A helical glutamate, lodged between a serine- and threonine-rich loop and a cluster of histidines, is the most distinctive residue at this site. The target is a DUF7344 domain-containing protein from Natrialbaceae, possibly just one domain of it, and the binder is an antibody Fv.

Target: MNANPHAEKCDELLQLLCHRHRRQILRFLDTQPTNTATVDELVEHVDSQSGETSLSTEMHHVHLPKLADSGLIEWDSRSETVRYYPEPLCQDMLRTLRSHNAQSTSV

Starting design: VH: EVQLEESGPELVKPGASVKISCKASGYDITEYYMNWLRQKPGQGLEWIGWVFVGDELLNEKFKDKATLTADTSSSIVYMHLSSLTSDDNAVYFCTRFSKDENKMYWGEGTLLTVSS VL: DILMTQTPLSLPVSLGDQASISCRSSQSVLLSNGKNYLEWYLQKPGQSPTLLIYKASNRASGVPDRFSGSGSGTDFTLKISRVEAEDLGVYYCFQTLHAPKTFGAGTKLEVK

Folding the sequences together gives this model.
Amino acid sequence: MNANPHAEKCDELLQLLCHRHRRQILRFLDTQPTNTATVDELVEHVDSQSGETSLSTEMHHVHLPKLADSGLIEWDSRSETVRYYPEPLCQDMLRTLRSHNAQSTSV
Amino acid sequence: EVQLEESGPELVKPGASVKISCKASGYDITEYYMNWLRQKPGQGLEWIGWVFVGDELLNEKFKDKATLTADTSSSIVYMHLSSLTSDDNAVYFCTRFSKDENKMYWGEGTLLTVSS
Amino acid sequence: DILMTQTPLSLPVSLGDQASISCRSSQSVLLSNGKNYLEWYLQKPGQSPTLLIYKASNRASGVPDRFSGSGSGTDFTLKISRVEAEDLGVYYCFQTLHAPKTFGAGTKLEVK
């Protein structure tokens, strides 16, 4: 039998989702019609929430490639459009992290 | 009181390697990008790259020259430079932006001198 | 690589004068969100650089309001309305939209 693909997927998702900007990208895409946005829309959204002066190079050279390599997104670099393919485990992890943060953010 | 403390000046021979450190205090280094720049004598600034949570992005010019790592347990970020030549003579800076304070923090710079 | 061209390279002034520094990028640094990914830095003699302006026109904390940034797309200007001795040094523009991130060559602001 092959290795446990669920355990390997979980490890892969934890590596991807440990970075807050990759979580912000996926959450934003999940709110969009057809789970699709342009890279410019992603940069604008993440940049407004990020704590950095700029994230354009980070988006193009690190975050989108890593998310695409994992199969979570499809990225057409010619049209600069990105589509998110939600997976149950990924959605559960994102939901849990969002729920935990909401509980800890009281004034 | 965010502080970035760089390692001291380095004098090395051509062909050697060096590891420059940037010790961060006053914040959680897993939450922010740490950038590295260099400034050759009498010249301007050049962006080398950054490290964040085990991720790195290097200026392609430095892909065979520099490696950026972070030790989260000690709050130290490292830049390893290899195959040094006199072209690598420069002051090397680590830096981090704080959006909450709307300001940038800098190390004092590490002078690297490659000579025989 | 995106070329950032600063003019002038040297700007002698008398204290109290206005100063104006230009930065031109070889490609637009304007994103479709309407923001320009252009920063200005000051490096005083013997010191690390400090951030003055980000997103073309936003002053960093602690930066006096005599500093202002303007421009869009490929052409940007840093203005100093009344130069003080603490403003002397080298000013750099820096673009952060395109990889690799690139600095201009610098403009040295110095006393006549």

All structures and binding outcomes here come from a model, and none is measured. H: and L: mark the antibody's heavy and light chains, each numbered sequentially. Unprefixed residues, such as that glutamate, Glu58, are the target's.

## Round 1: H:I29L

H:Ile29, in CDR-H1, makes no steady target contact. The H:I29L variant's predicted affinity is lower than the starting design's. No reliable pose emerges, and contacts don't explain the loss.

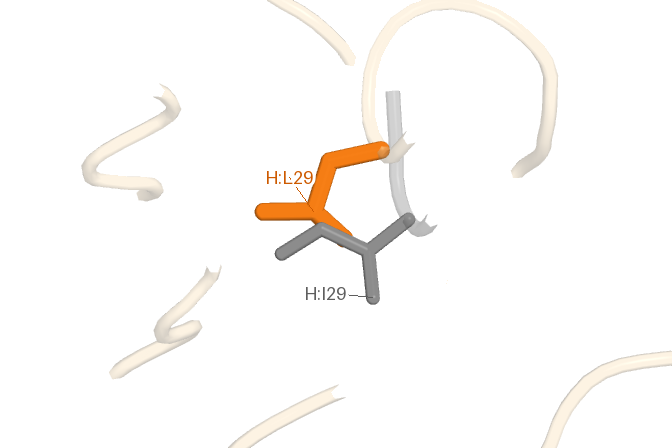
H:I29L, with no target residue near enough to draw; close-ups show old side chains in gray, new ones in orange and target residues in blue. Dashes in these pictures mark polar contacts in a single prediction; the text goes by what most predictions agree on, which may be fewer bonds.

## Round 2: H:Y32F and H:Y33F

In CDR-H1, H:Tyr32 grazes Gly51 and Glu52. H:Tyr33 hydrogen-bonds to His21, His63 and, through backbone, Glu52, while lying against His21, Glu52, Leu55 and Glu58.

With both hydroxyls removed, predicted affinity falls and the pose becomes uncertain. Lost histidine hydrogen bonds are a plausible cause, but the mutations aren't separated.

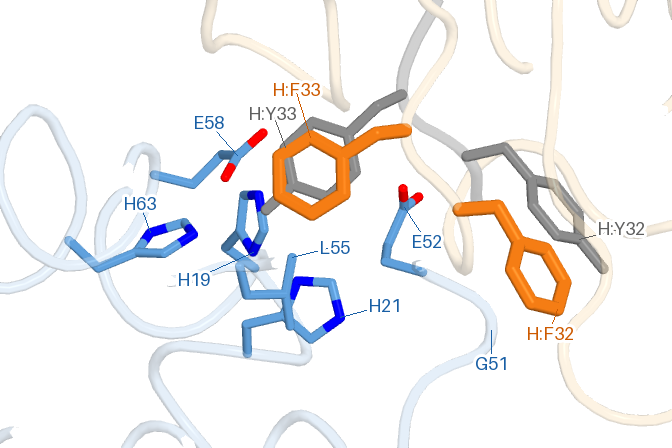
H:Y32F and H:Y33F with His19, His21, Gly51, Glu52, Leu55, Glu58 and His63.

## Round 3: H:F52V and L:L31I

H:Phe52 (CDR-H2) rests on His19, and L:Leu31 (CDR-L1) on Asp40 and Val43. The variant is predicted to be about on par with the start, which remains the current lead.

H:Val52 only brushes His19, and L:Ile31 only brushes Asp40. New hydrogen bonds from L:Ser32 to Asp40 and L:Asn33 to Glu44 may offset the thinner packing.

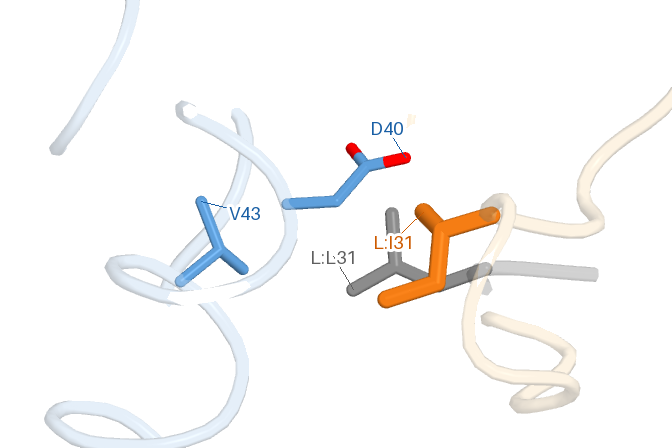
L:L31I beside Asp40 and Val43.

## Round 4: L:N33K and L:L97K

L:Asn33 (CDR-L1) sits against Glu44, and L:Leu97 (CDR-L3) has a backbone hydrogen bond to Ser56. All told, this variant is predicted to bind much more strongly, and it becomes the current lead.

L:Lys33 keeps the Glu44 packing and adds a backbone hydrogen bond, while L:Lys97 retains the Ser56 bond. Elsewhere, H:Tyr33 gains a bond to His19 and loses one to Glu52. Positive charge probably suits the acidic helix carrying Asp40, Glu41, Glu44 and Asp47, though this round can't credit either lysine alone.

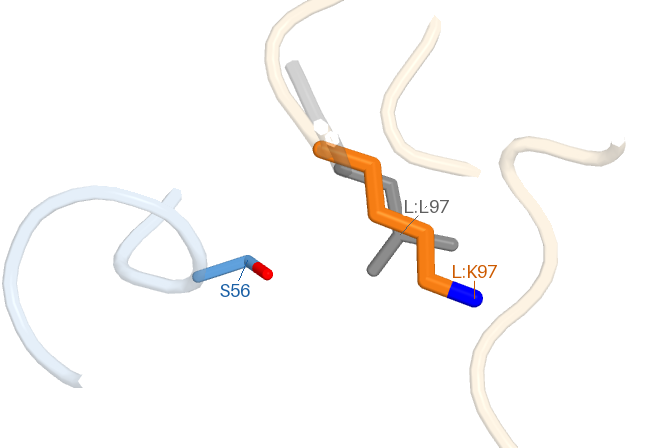
L:L97K beside Ser56.

## Round 5: H:D55P

H:Asp55, in CDR-H2, forms salt bridges with Arg22 and Lys66 and touches Val62. Predicted affinity comes out far below the current lead's, with no dependable pose. Proline can't pair with those basic residues, which likely matters, and it may also strain the loop.

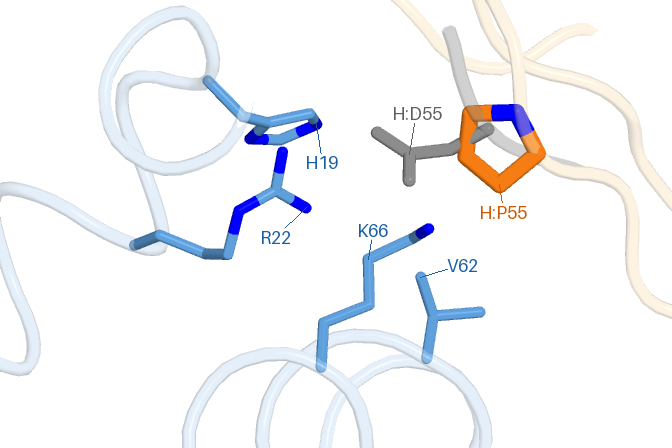
H:D55P with His19, Arg22, Val62 and Lys66.

## Round 6: H:Y33H

In the current lead, H:Tyr33 hydrogen-bonds to His19, His21 and His63 and also packs against Glu52, Leu55 and Glu58. Swap in histidine and modelled affinity drops.

H:His33 bonds to and rests on Glu52 alone. The smaller ring probably can't reach the target's histidines.

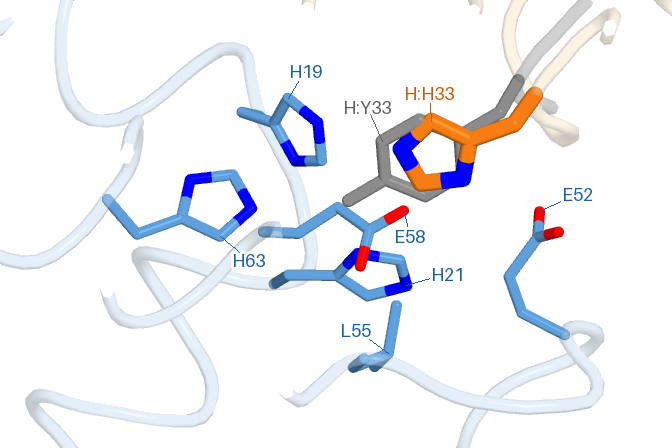
H:Y33H with His19, His21, Glu52, Leu55, Glu58 and His63.

## Round 7: H:Y32R

H:Tyr32 only skims Arg20, Gly51 and Glu52. This variant is predicted to be tighter than the current lead and takes its place.

The contacts don't explain it: H:Arg32 sits near the like-charged Arg20, and L:Lys35 loses a salt bridge with Asp47. Longer-range attraction to the target's acidic residues is only a guess.

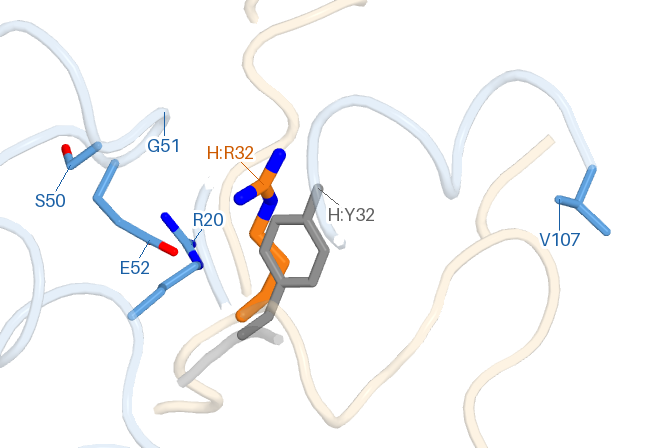
H:Y32R with Arg20, Ser50, Gly51, Glu52 and Val107.

## Round 8: L:K33N and L:K55Q

L:Lys33 has its packing and backbone hydrogen bond with Glu44. L:Lys55 (CDR-L2) forms a salt bridge with Asp47 and bonds to the Thr53 backbone. All told, the double mutant is predicted to bind far more weakly.

L:Asn33 hydrogen-bonds to Glu44 and L:Gln55 still holds Thr53, but the salt bridge is gone. Removing positive charge opposite the acidic helix is the likely cost, with each mutation's share unresolved here.

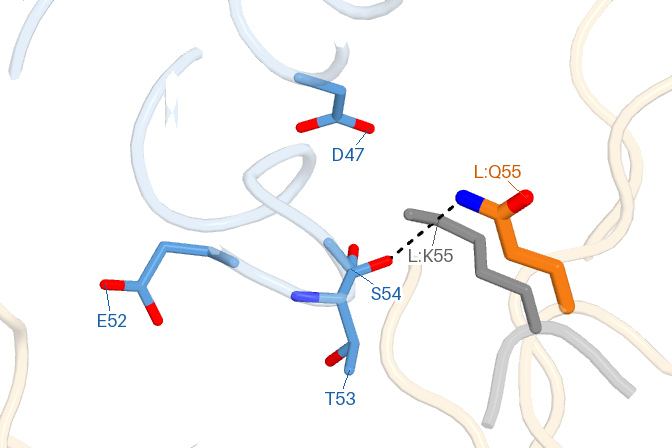
L:K55Q with Asp47, Glu52, Thr53 and Ser54.

## Round 9: L:V29L

L:Val29, in CDR-L1, has no lasting contact with the target. The variant's predicted affinity is higher, making it the current lead.

L:Leu29 has no lasting contact either, so any benefit is presumably indirect, perhaps through the shape of the loop.

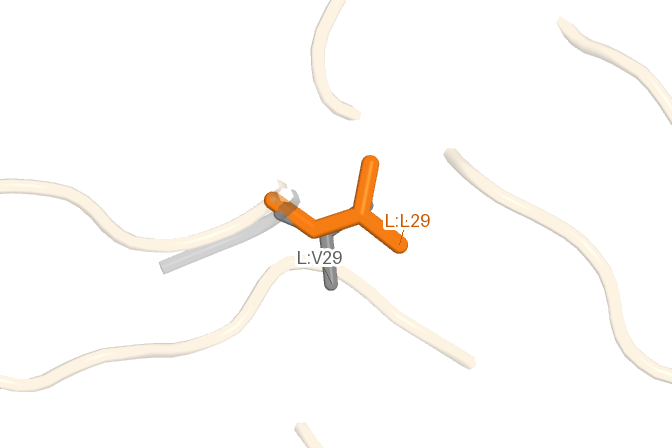
L:V29L, with no target residue close enough to draw.

## Round 10: H:Y33D

H:Tyr33 here bonds to His21, His63 and Glu52 and packs against His21, Glu52, Leu55 and Glu58. With aspartate in its place, predicted affinity falls sharply.

The model finds no trustworthy pose. Aspartate presumably lacks tyrosine's reach, as histidine does, and brings negative charge near Glu52 and Glu58.

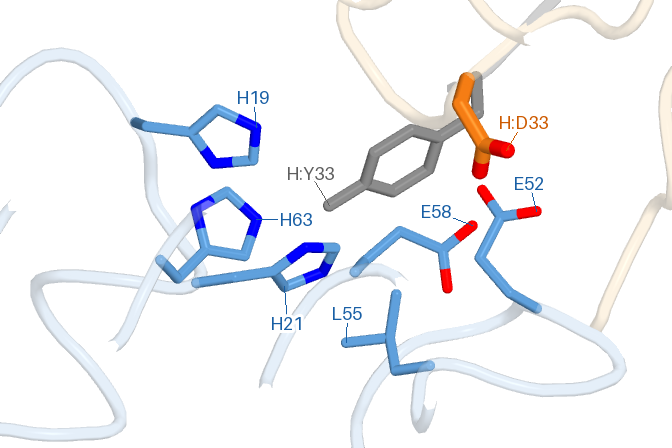
H:Y33D, laid onto the earlier design's pose, with His19, His21, Glu52, Leu55, Glu58 and His63.

## Round 11: L:K33N

L:Lys33 now lies against Glu41 and Glu44. Reverting it alone gives a binder predicted to be far looser than the current lead.

L:Asn33 touches only Glu44, which L:Leu31 no longer packs against. This isolates the lysine's value: its length and charge probably suit these glutamates even without a steady salt bridge.

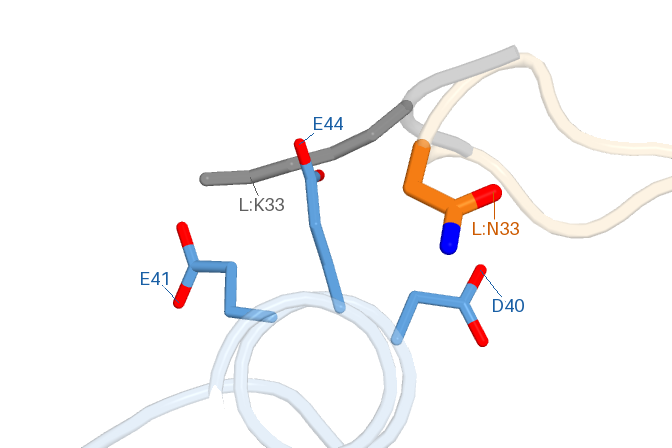
L:K33N with Asp40, Glu41 and Glu44.

## Round 12: H:L57I

H:Leu57, in CDR-H2, nestles against His61 and Val62. All told, the isoleucine variant is expected to bind much more weakly, and its pose is uncertain. The two side chains are isomers, so branching nearer the backbone may spoil the fit or disturb the loop.

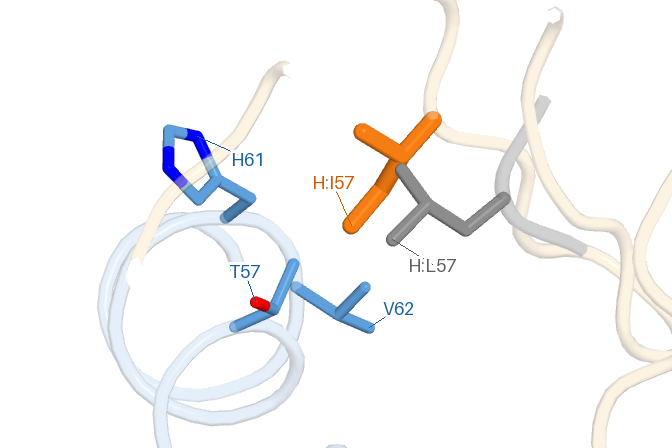
H:L57I with Thr57, His61 and Val62.

## Round 13: H:D55L

H:Asp55 still pairs with Arg22 and Lys66 beside Val62. The leucine variant's predicted affinity is far lower, with no reliable pose. Leucine lacks proline's backbone constraint yet also fares badly, which points to the missing negative charge.

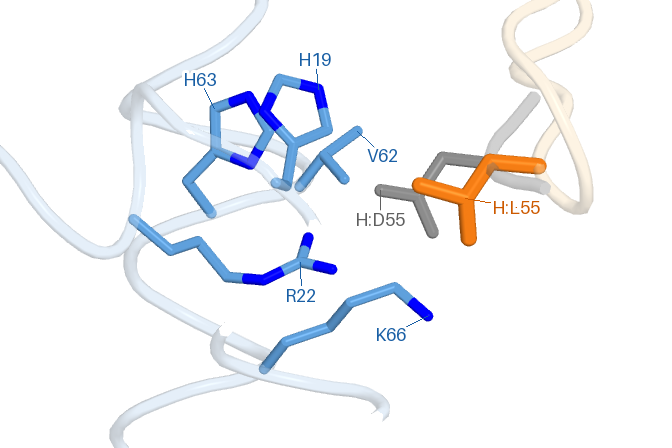
H:D55L, laid onto the earlier design's pose, with His19, Arg22, Val62, His63 and Lys66.

## Round 14: H:F97L and L:Y37K

H:Phe97 (CDR-H3) leans on Glu52 and Thr53. L:Tyr37 (CDR-L1) hydrogen-bonds to Asp47 and covers Asp47, Ser54 and Ser56. Replacing both sends predicted affinity steeply down.

No convincing pose remains. The target's loop may need these flat rings to rest on, though neither mutation can be singled out.

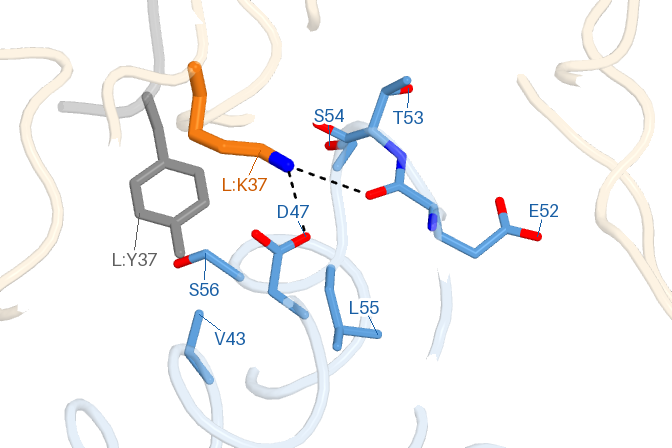
L:Y37K with Val43, Asp47, Glu52, Thr53, Ser54, Leu55 and Ser56.

## Round 15: L:T96R

L:Thr96, in CDR-L3, packs against and hydrogen-bonds to Ser54, and pairs backbone to backbone with Thr57. The arginine variant is predicted to be far looser than the current lead.

L:Arg96 bonds to Thr53 and touches Ser54, but both it and L:Lys97 lose backbone pairing with Thr57, and L:Lys55 releases Thr53. Its bulk probably disrupts this close fit, outweighing a new salt bridge between L:Lys33 and Glu44.

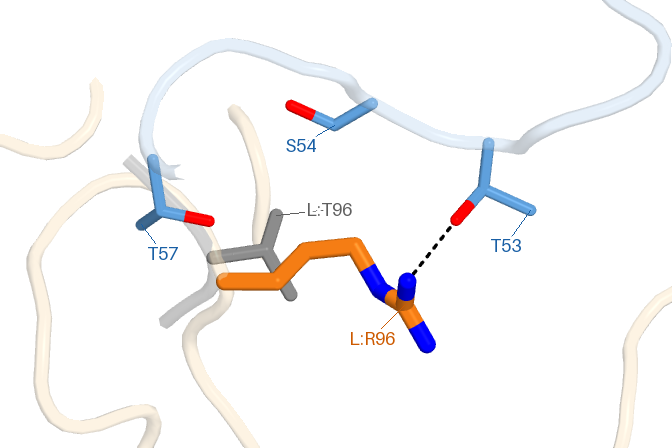
L:T96R with Thr53, Ser54 and Thr57.

## The resulting design

The best design overall is the round 9 lead, carrying H:Y32R, L:V29L, L:N33K and L:L97K. It is predicted to bind far better than the start, with a confidently modelled interface.

Final design: VH: EVQLEESGPELVKPGASVKISCKASGYDITERYMNWLRQKPGQGLEWIGWVFVGDELLNEKFKDKATLTADTSSSIVYMHLSSLTSDDNAVYFCTRFSKDENKMYWGEGTLLTVSS VL: DILMTQTPLSLPVSLGDQASISCRSSQSLLLSKGKNYLEWYLQKPGQSPTLLIYKASNRASGVPDRFSGSGSGTDFTLKISRVEAEDLGVYYCFQTKHAPKTFGAGTKLEVK

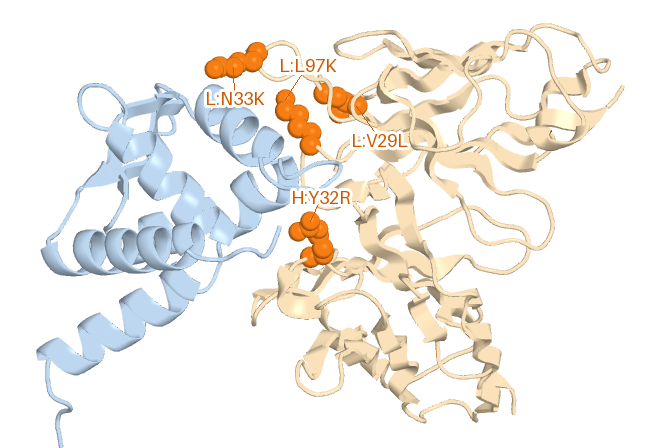
The whole final complex, target in pale blue and binder in pale orange, with side chains that differ from the start as orange spheres.

## What this target wants

The predictions favor matching charge patch by patch: H:Lys33's counterpart on the light chain aside from tyrosine is not interchangeable with it, as L:Lys33 faces Glu41 and Glu44, while H:Asp55 faces Arg22 and Lys66. L:Lys55 pairs with Asp47, though it is never tested alone.

They also favor H:Tyr33's long ring and hydroxyl for reaching the histidines, H:Leu57's shape against His61 and Val62, and compact L:Thr96 beside Ser54 and Thr57. The aromatic H:Phe97 and L:Tyr37 look worth keeping, on joint evidence only. H:Trp50 and L:Lys101 hold Glu58 but go untested. H:Arg32, L:Leu29 and H:Ile29 are preferred for reasons the contacts leave open, while H:Phe52 and L:Leu31 tolerate the one paired change tried.

On these predictions, avoid neutralizing H:Asp55 or L:Lys33, shrinking H:Tyr33, crowding position L:96, or assuming that leucine and isoleucine are interchangeable.